User: The target is a phage tail assembly protein from Rhizobium.

Target sequence: MTEVVRLTLSKPVTHNEIAYSDLTFREATVGDFMAGDQFKGEISQNVAVLSAISDVPIPAFKKICAADYRRILDATKDILGNA

Starting antibody Fv, numbered sequentially along each chain: VH: QVQLVQSGAEVKKPGSSVKVSCKASGYTFTDYNMHWVRQAPGQGLEWIGYIAILGGYPEYNQKFKDKATITADESTNTAYMELSSLRSEDTAVYYCARSGGPFHYWGQGTLVTVSS VL: DIQMTQSPSTLSASVGDRVTITCSASSSTTQVHWYQQKPGKAPKLLIYTISKLLSGVPARFSGSGSGTEFTLTISSLQPDDFATYYCHQTYDGITTFGQGTKVEVK

Folding the sequences together gives this model.
């Protein structure tokens, strides 16, 4: 395991009784990027990939506030590759 | 009500293969990763691998990379694990488990018995 | 891979006892979960992310720890608590279980 991005949400989210606050994002593989291929919107594509590499289920990820989402994008841009 | 219902027990001869199914209901199948765990009689839990349902991409514990093949079928909400070249030490109960951090929901388990 | 080592492997206890099970990780982790398993049944999640109690789990169960050392505590053992307990780490996408601790009648 080479690089991991860790981020604590400013506003924790809860889905199906599980609270998510401290997130860990592993390096993505090409296989992980394929999770986004089924979506047309950039946000939906990013959430699919980020969900796969953090093990935060998509419905929990959808509850993350916009400010925290932008923090996640900034923190993970190097392990997802620069756009 | 989330449910994971696994296929029934199997008795297999050494050298053969088996495919265990895990049918999900009560949630959106593509929203979660699905893991497989085995437990030999009287032994602990051992992680085999998982599949990210949406992308169809599996990851494996290195120990099982040449033993297990994990797949999923979105149209039937079913995950599969195939075990090849079965040996007697593969005798175990095999569980599917939905993740999301912890493994919150588990299938009932499928006993695979490998004997001559 | 992060290895998880539980102790003890077996613990004899009586109803009313305070039971403590420890789990040591080979490297630091923040994602440790605890499960209870009874014979013939799938494991049940009790505690997630070190110390968060799942809804419906009795308050006598608690989890604590940080770094590499984690503890599951049952403050006053009840008849329903005789079972095998597993710690579980999900850090970095790799997942491993401890070998289990059987809590049995003294």
């Amino acid at each position: 395991m080479t690089e991991v991005v860790r981020l604590t949400l400013s506003k924790p989210v809860t889905h199906n009784e599980i609270a998510y606050s401290d997130l860990t994002f592993r390096e993505a593989t090409v296989g992980d990027f394929m999770a986004g291929d089924q979506f047309k919107g950039e946000i939906s594509q990013n959430v699919a990939v980020l969900s796969a590499i953090s093990d935060v289920p998509i419905p929990a990820f959808k509850k993350i506030c916009a400010a925290d989402y932008r923090r996640i994008l900034d923190a993970t841009k190097d392990i997802l590759g620069n756009a | 009500q989330v449910q994971l219902v696994q296929s029934g027990a199997e008795v297999k001869k050494p050298g053969s293969s088996v495919k265990v199914s895990c049918k999900a209901s009560g949630y959106t199948f593509t929203d979660y990763n699905m893991h497989w765990v085995r437990q030999a009689p009287g032994q602990g839990l051992e992680w085999i691998g998982y599949i990210a349902i949406l992308g169809g991409y599996p990851e494996y514990n290195q120990k099982f990379k040449d033993k297990a093949t994990i797949t999923a079928d979105e149209s039937t909400n079913t995950a599969y694990m195939e075990l090849s070249s079965l040996r007697s030490e593969d005798t175990a109960v095999y569980y599917c488990a939905r993740s999301g951090g912890p493994f919150h929901y588990w299938g009932q388990g499928t006993l695979v018995t490998v004997s001559s | 891979d992060i290895q998880m080592t539980q102790s003890p492997s077996t613990l004899s206890a009586s109803v009313g006892d305070r039971v403590t099970i420890t789990c040591s990780a080979s490297s630091s982790t923040t994602q440790v979960h605890w499960y209870q398993q009874k014979p013939g049944k799938a494991p049940k999640l009790l505690i997630y992310t070190i110390s968060k109690l799942l809804s419906g789990v009795p308050a006598r169960f608690s989890g604590s720890g940080s770094g590499t050392e984690f503890t599951l505590t049952i403050s006053s053992l009840q008849p329903d608590d005789f079972a095998t307990y597993y710690c579980h780490q999900t850090y970095d996408g790799i997942t491993t279980f401890g070998q289990g601790t059987k809590v049995e009648v003294k």

Expert: All structures and binding effects here are computed estimates that have not been tested experimentally.

User: VH Asp31 touches target Pro59 and shares a backbone hydrogen bond with Ile58. VH Leu54 rests against Ala35 and Phe39, its backbone bonded to Gln38. Do VH D31F and L54F together make the binder stick better?

Expert: No, predicted binding worsens, so neither is kept. Phe31 retains the backbone bond and contacts target Ile58 and Pro59. Phe54 touches Ala35, Gln38, Phe39 and Ile58 but loses its hydrogen bond. Two rings may be too bulky for this helical surface, though neither can be blamed individually.

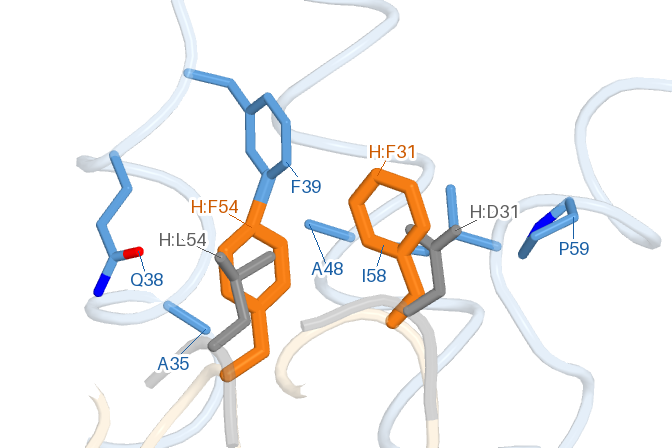
VH D31F and L54F near target Ala35, Gln38, Phe39, Ile58 and Pro59, with old side chains gray, new ones orange and target residues blue. Here and below, any dashes link polar atoms that lie close in one sampled model; some don't hold up in repeat predictions, and the text doesn't count them.

User: VH Gly55 only grazes target Met34 and Ala35. Can the G55S variant out-bind the parent?

Expert: No, it ties in the predictions, and the parent stays. Serine just brushes target Gly31 and Ala35, so its hydroxyl seems to find no useful partner.

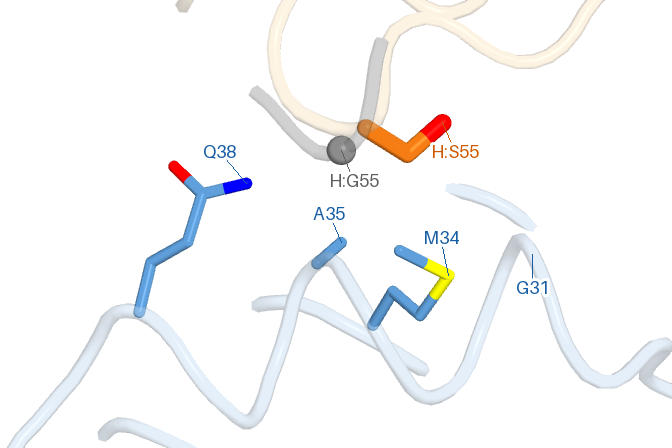
VH G55S beside target Gly31, Met34, Ala35 and Gln38.

User: VH Ala52 hardly reaches the target's own Ala52, while VL Tyr91 lies against target Arg6 and hydrogen-bonds to it. Determine whether VH A52F with VL Y91Q retains, exceeds or falls short of the parent's binding.

Expert: It exceeds it in the model and becomes the parent. VH Phe52 packs against target Ala35 and Ala52, plausibly filling space above these small nonpolar residues, and VL Gln91 meets Val4 and Thr24. VH Arg98 and His104 gain hydrogen bonds to target Asn16 and Glu17, while VH Asp31, Asn33 and Tyr50 lose theirs. The credit belongs to the pair.

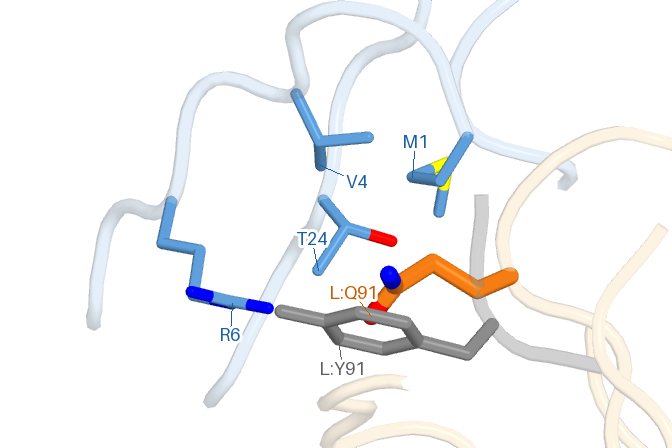
VL Y91Q with target Val4, Arg6 and Thr24.

User: VH Tyr105, in CDR-H3, makes only faint contact with target Asn16. Sort Y105N into stronger binder, weaker binder or no change.

Expert: A weaker binder, as predicted, so tyrosine stays. Asn105 has no lasting target contact, and the bond between VH Arg98 and target Asn16 disappears. The ring may help hold that arginine in place.

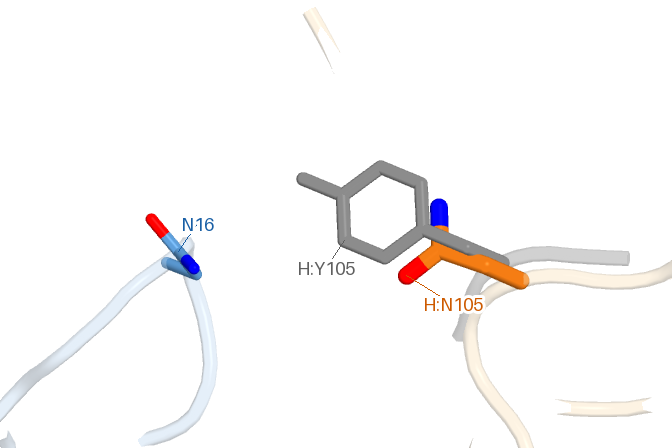
VH Y105N near target Asn16.

User: VH Tyr32 hydrogen-bonds to target His15 and Asn16 and leans on Pro57 and Pro59. Briefly: Y32R and binding?

Expert: It severely impairs predicted binding and is dropped. The model gives no reliable placement for the complex, so there are no new contacts to interpret. Flexible, charged arginine is probably a poor substitute for a flat ring that covers prolines while presenting a hydroxyl.

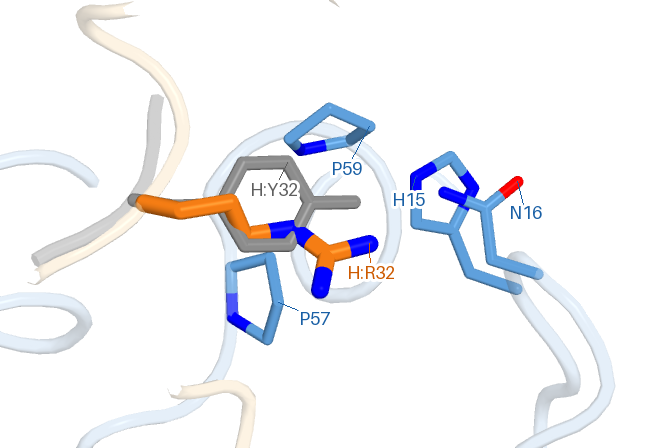
VH Y32R with target His15, Asn16, Pro57 and Pro59.

User: VH Asp31 now just rests on target Pro59. Does D31L make the binder stick better?

Expert: No, predicted binding stays roughly where it was, and the parent is unchanged. Leucine touches the same proline. VH Tyr32 loses its bond to target Asn16 and VH Leu54 its backbone bond to Gln38, which may offset any benefit from a more hydrophobic contact.

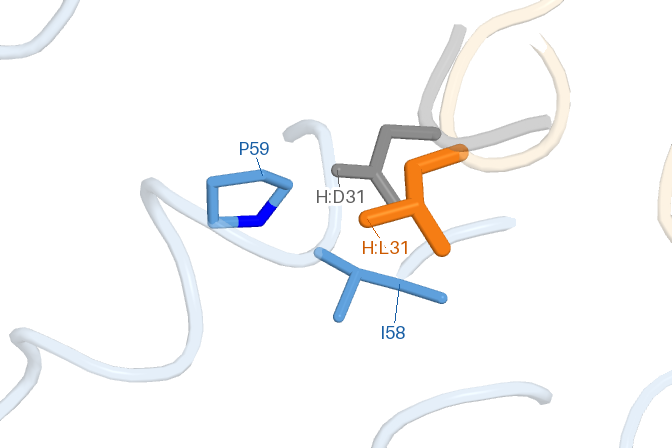
VH D31L beside target Ile58 and Pro59.

User: VH Ser99 hydrogen-bonds to target Asp55, and VH Tyr105 skims Asn16. Can a variant with S99V and Y105K out-bind the parent?

Expert: No, it falls far short in the predictions and is discarded. Valine has no hydroxyl to offer and scarcely reaches target Asp55, while lysine finds no stable contact. As with Y105N, VH Arg98 lets go of target Asn16. Both mutations plausibly contribute, despite bonds regained by VH Asn33 and Tyr50.

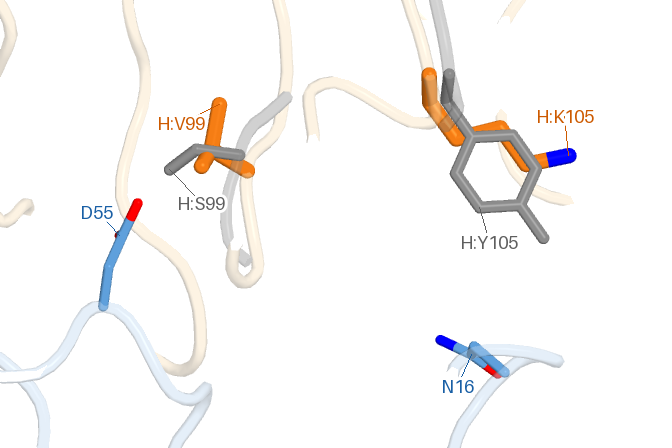
VH S99V and Y105K near target Asn16 and Asp55.

User: VL Gln31 hydrogen-bonds to the backbone of target Asp22, and VL Leu54 lies against Glu17. Determine whether VL Q31A with L54K retains, exceeds or falls short of the parent's binding.

Expert: It falls short in the model, so both are left behind. Lys54 forms a salt bridge with target Glu17, but Ala31 makes no consistent contact and VH His104 loses its bond to Glu17. A salt bridge competes with water and may not repay two lost hydrogen bonds.

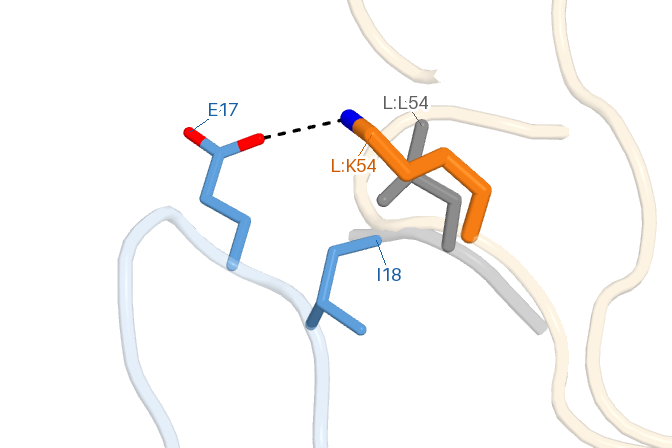
VL L54K beside target Glu17 and Ile18.

User: VH Asn33 is now barely in reach of target Asp55. Sort N33F into stronger binder, weaker binder or no change.

Expert: The prediction is a weaker binder, and asparagine remains. Phe33 gains contact with target Ala52, so the contacts alone do not explain the loss. A bulky nonpolar ring may sit poorly near the charge of Asp55.

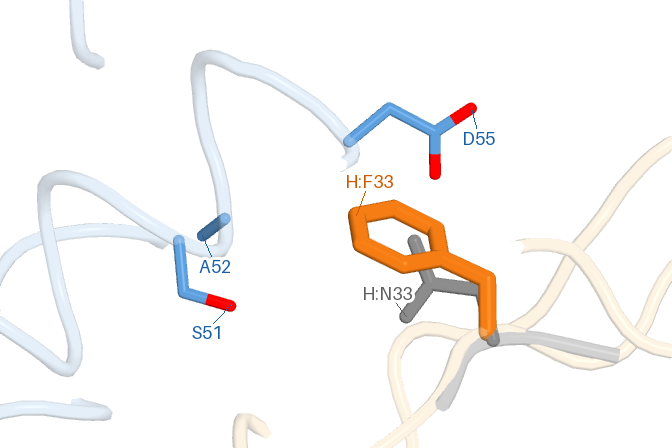
VH N33F with target Ser51, Ala52 and Asp55.

User: VH Phe52 covers target Ala35 and Ala52, and VL Gln91 touches Val4 and Thr24. Briefly: VH F52L plus VL Q91F, and binding?

Expert: The pair impairs predicted binding and is not adopted. VH Leu52 reaches both alanines, but VL Phe91 keeps only target Val4. VL Lys52 also loses its salt bridge to target Asp22, and VH Leu54 its backbone bond to Gln38. A smaller side chain may fill the alanine patch less well, or a ring may fit poorly at VL 91; this round cannot separate the two.

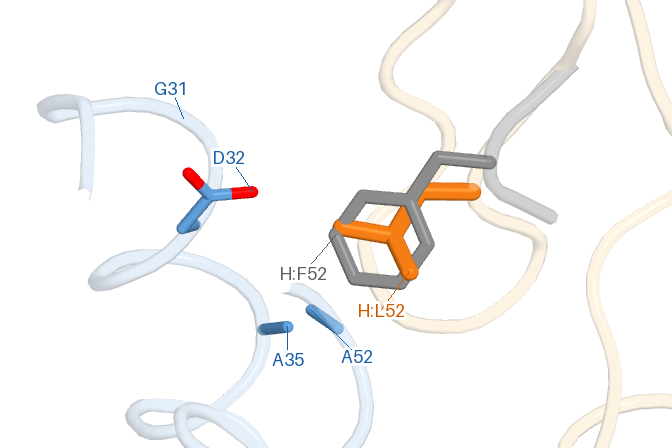
VH F52L near target Gly31, Asp32, Ala35 and Ala52.

User: The backbone of VH Gly100 hydrogen-bonds to target Tyr20. Does G100N make the binder stick better?

Expert: No, it makes predicted binding much worse, so glycine stays. Asparagine keeps that bond and adds side-chain bonds to target Asn16 and Tyr20, yet neighboring VH Gly101 loses one of its backbone bonds to Asp55. Glycine allows backbone shapes that other residues resist, and this loop probably needs that freedom.

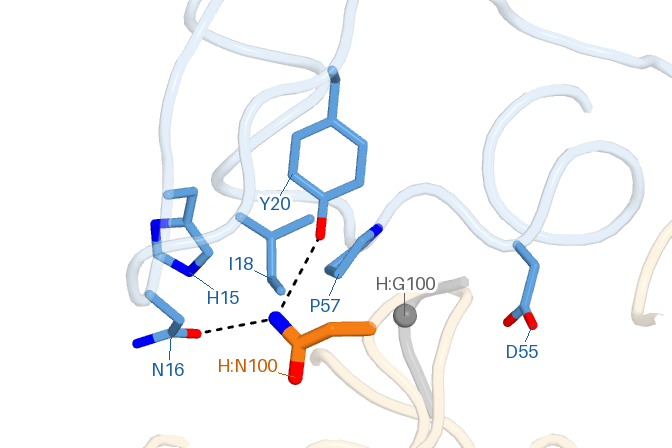
VH G100N among target His15, Asn16, Ile18, Tyr20, Asp55 and Pro57.

User: VH Tyr57 lies over target Gly31 and hydrogen-bonds to Thr29. Framework residue VL Tyr48 contacts Ile18 and Ala19 and bonds to the Ala19 backbone. Can VH Y57G with VL Y48E out-bind the parent?

Expert: No, it is predicted to fall well short, and the parent stands. VH Gly57 makes a backbone bond to target Asp32, and VL Glu48 keeps the Ile18 contact and backbone bond but no longer packs against Ala19. The antibody shifts position, and VH Arg98 and His104 lose their hydrogen bonds. Removing two broad rings likely costs more than the polar contacts gained can replace.

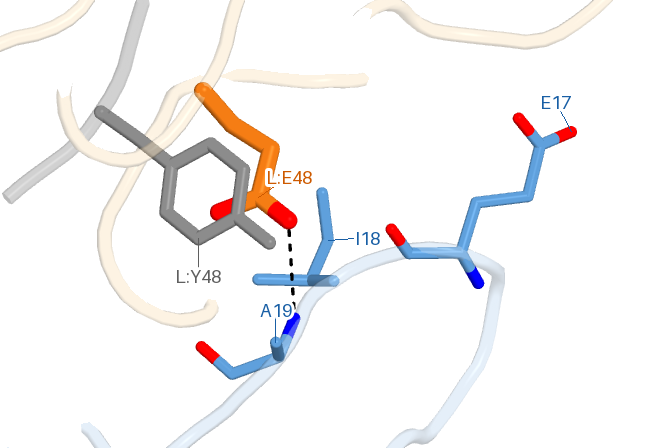
VL Y48E beside target Glu17, Ile18 and Ala19.

User: VH Arg98 hydrogen-bonds to target Asn16, and VH Pro102 sits against Ile18. Determine whether R98S with P102L retains, exceeds or falls short of the parent's binding.

Expert: It falls far short in the model, and neither is carried forward. Leu102 still touches target Ile18, but Ser98 has no steady partner, and VL Lys52 loses its salt bridge to Asp22. Losing arginine's reach, proline's rigidity or both may unsettle CDR-H3.

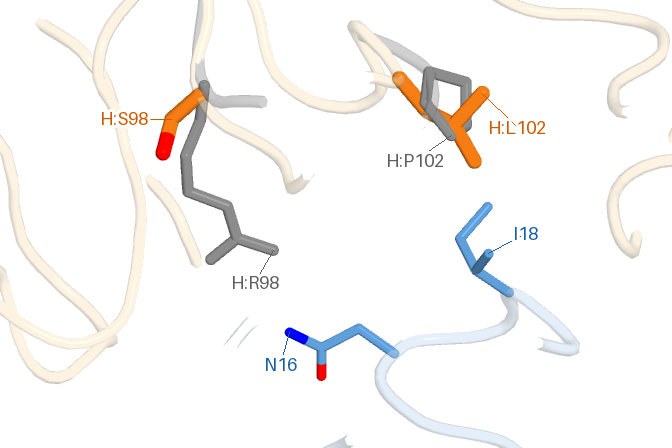
VH R98S and P102L with target Asn16 and Ile18.

User: VL Thr30 only brushes target Arg6 and Thr24. Sort T30F into stronger binder, weaker binder or no change.

Expert: A stronger binder by prediction, and the new parent. Phe30 packs against target Thr24, with no other contacts changing. The larger, flat side chain probably covers strand surface that threonine could hardly reach.

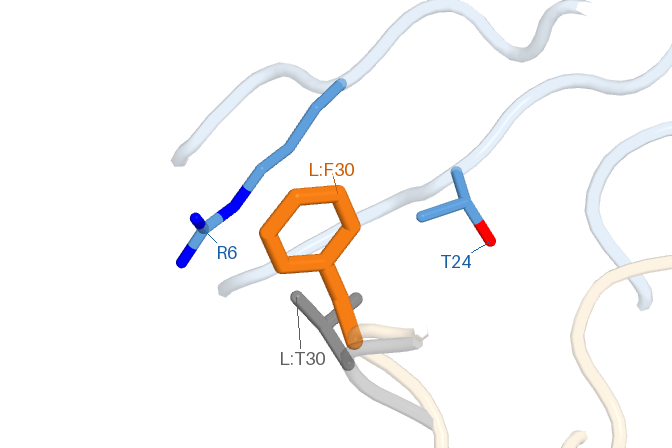
VL T30F beside target Arg6 and Thr24.

User: VH Asp31 touches target Pro59, while VH Tyr57 lies on Gly31 and now hydrogen-bonds to Asp32. Briefly: VH D31L plus Y57F, and binding?

Expert: Together they improve predicted binding, and both join the parent. Leu31 contacts target Phe39 and Pro59, and Phe57 settles against Met34. Hydrophobic packing seems to outweigh the hydrogen bonds lost by VH residues 32, 54 and 57. D31L alone was neutral in an earlier parent, which hints at Y57F or cooperation between the two, but Y57F is never tried alone.

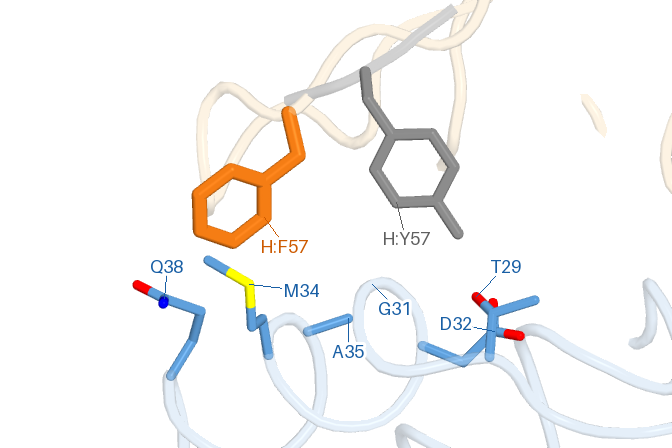
VH Y57F near target Thr29, Gly31, Asp32, Met34 and Ala35.

User: Which design is best overall, and what does this target want?

Expert: The best carries VH D31L, A52F and Y57F with VL T30F and Y91Q. It is predicted to bind far better than the start, with a confidently modeled interface.

Final sequence: VH: QVQLVQSGAEVKKPGSSVKVSCKASGYTFTLYNMHWVRQAPGQGLEWIGYIFILGGFPEYNQKFKDKATITADESTNTAYMELSSLRSEDTAVYYCARSGGPFHYWGQGTLVTVSS VL: DIQMTQSPSTLSASVGDRVTITCSASSSTFQVHWYQQKPGKAPKLLIYTISKLLSGVPARFSGSGSGTEFTLTISSLQPDDFATYYCHQTQDGITTFGQGTKVEVK

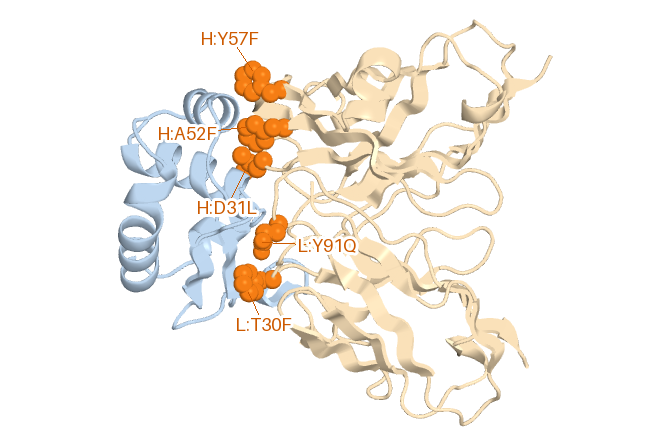
The final complex, with the target pale blue, the binder pale orange and side chains that differ from the start as orange spheres.

The predictions favor nonpolar side chains over target Met34, Ala35, Phe39 and Pro59: phenylalanine at VH 52 and 57, and leucine at VH 31 and 54. VH 32 suits tyrosine, which covers target Pro57 and Pro59 while bonding to His15.

In CDR-H3, they favor keeping Gly100 and Gly101 for backbone bonds to target Tyr20 and Asp55, a small hydroxyl at 99, and Pro102 against Ile18. VH Arg98 and Tyr105 meet target Asn16, and His104 bonds to Glu17.

On VL, they favor a ring at 30 over target Val4, Arg6 and Thr24, with glutamine at 31 and 91 alongside. VL Tyr48 and Leu54 cover the stretch from target Glu17 to Ala19, and VL Lys52 pairs with Asp22.

The models argue against replacing the tyrosines at VH 32 and 105 with charged or small polar residues, adding a side chain at VH 100, or placing phenylalanine at VH 33 or at VH 31 and 54 together. An extra hydrogen bond or salt bridge is not expected to help if it disturbs the contacts around it.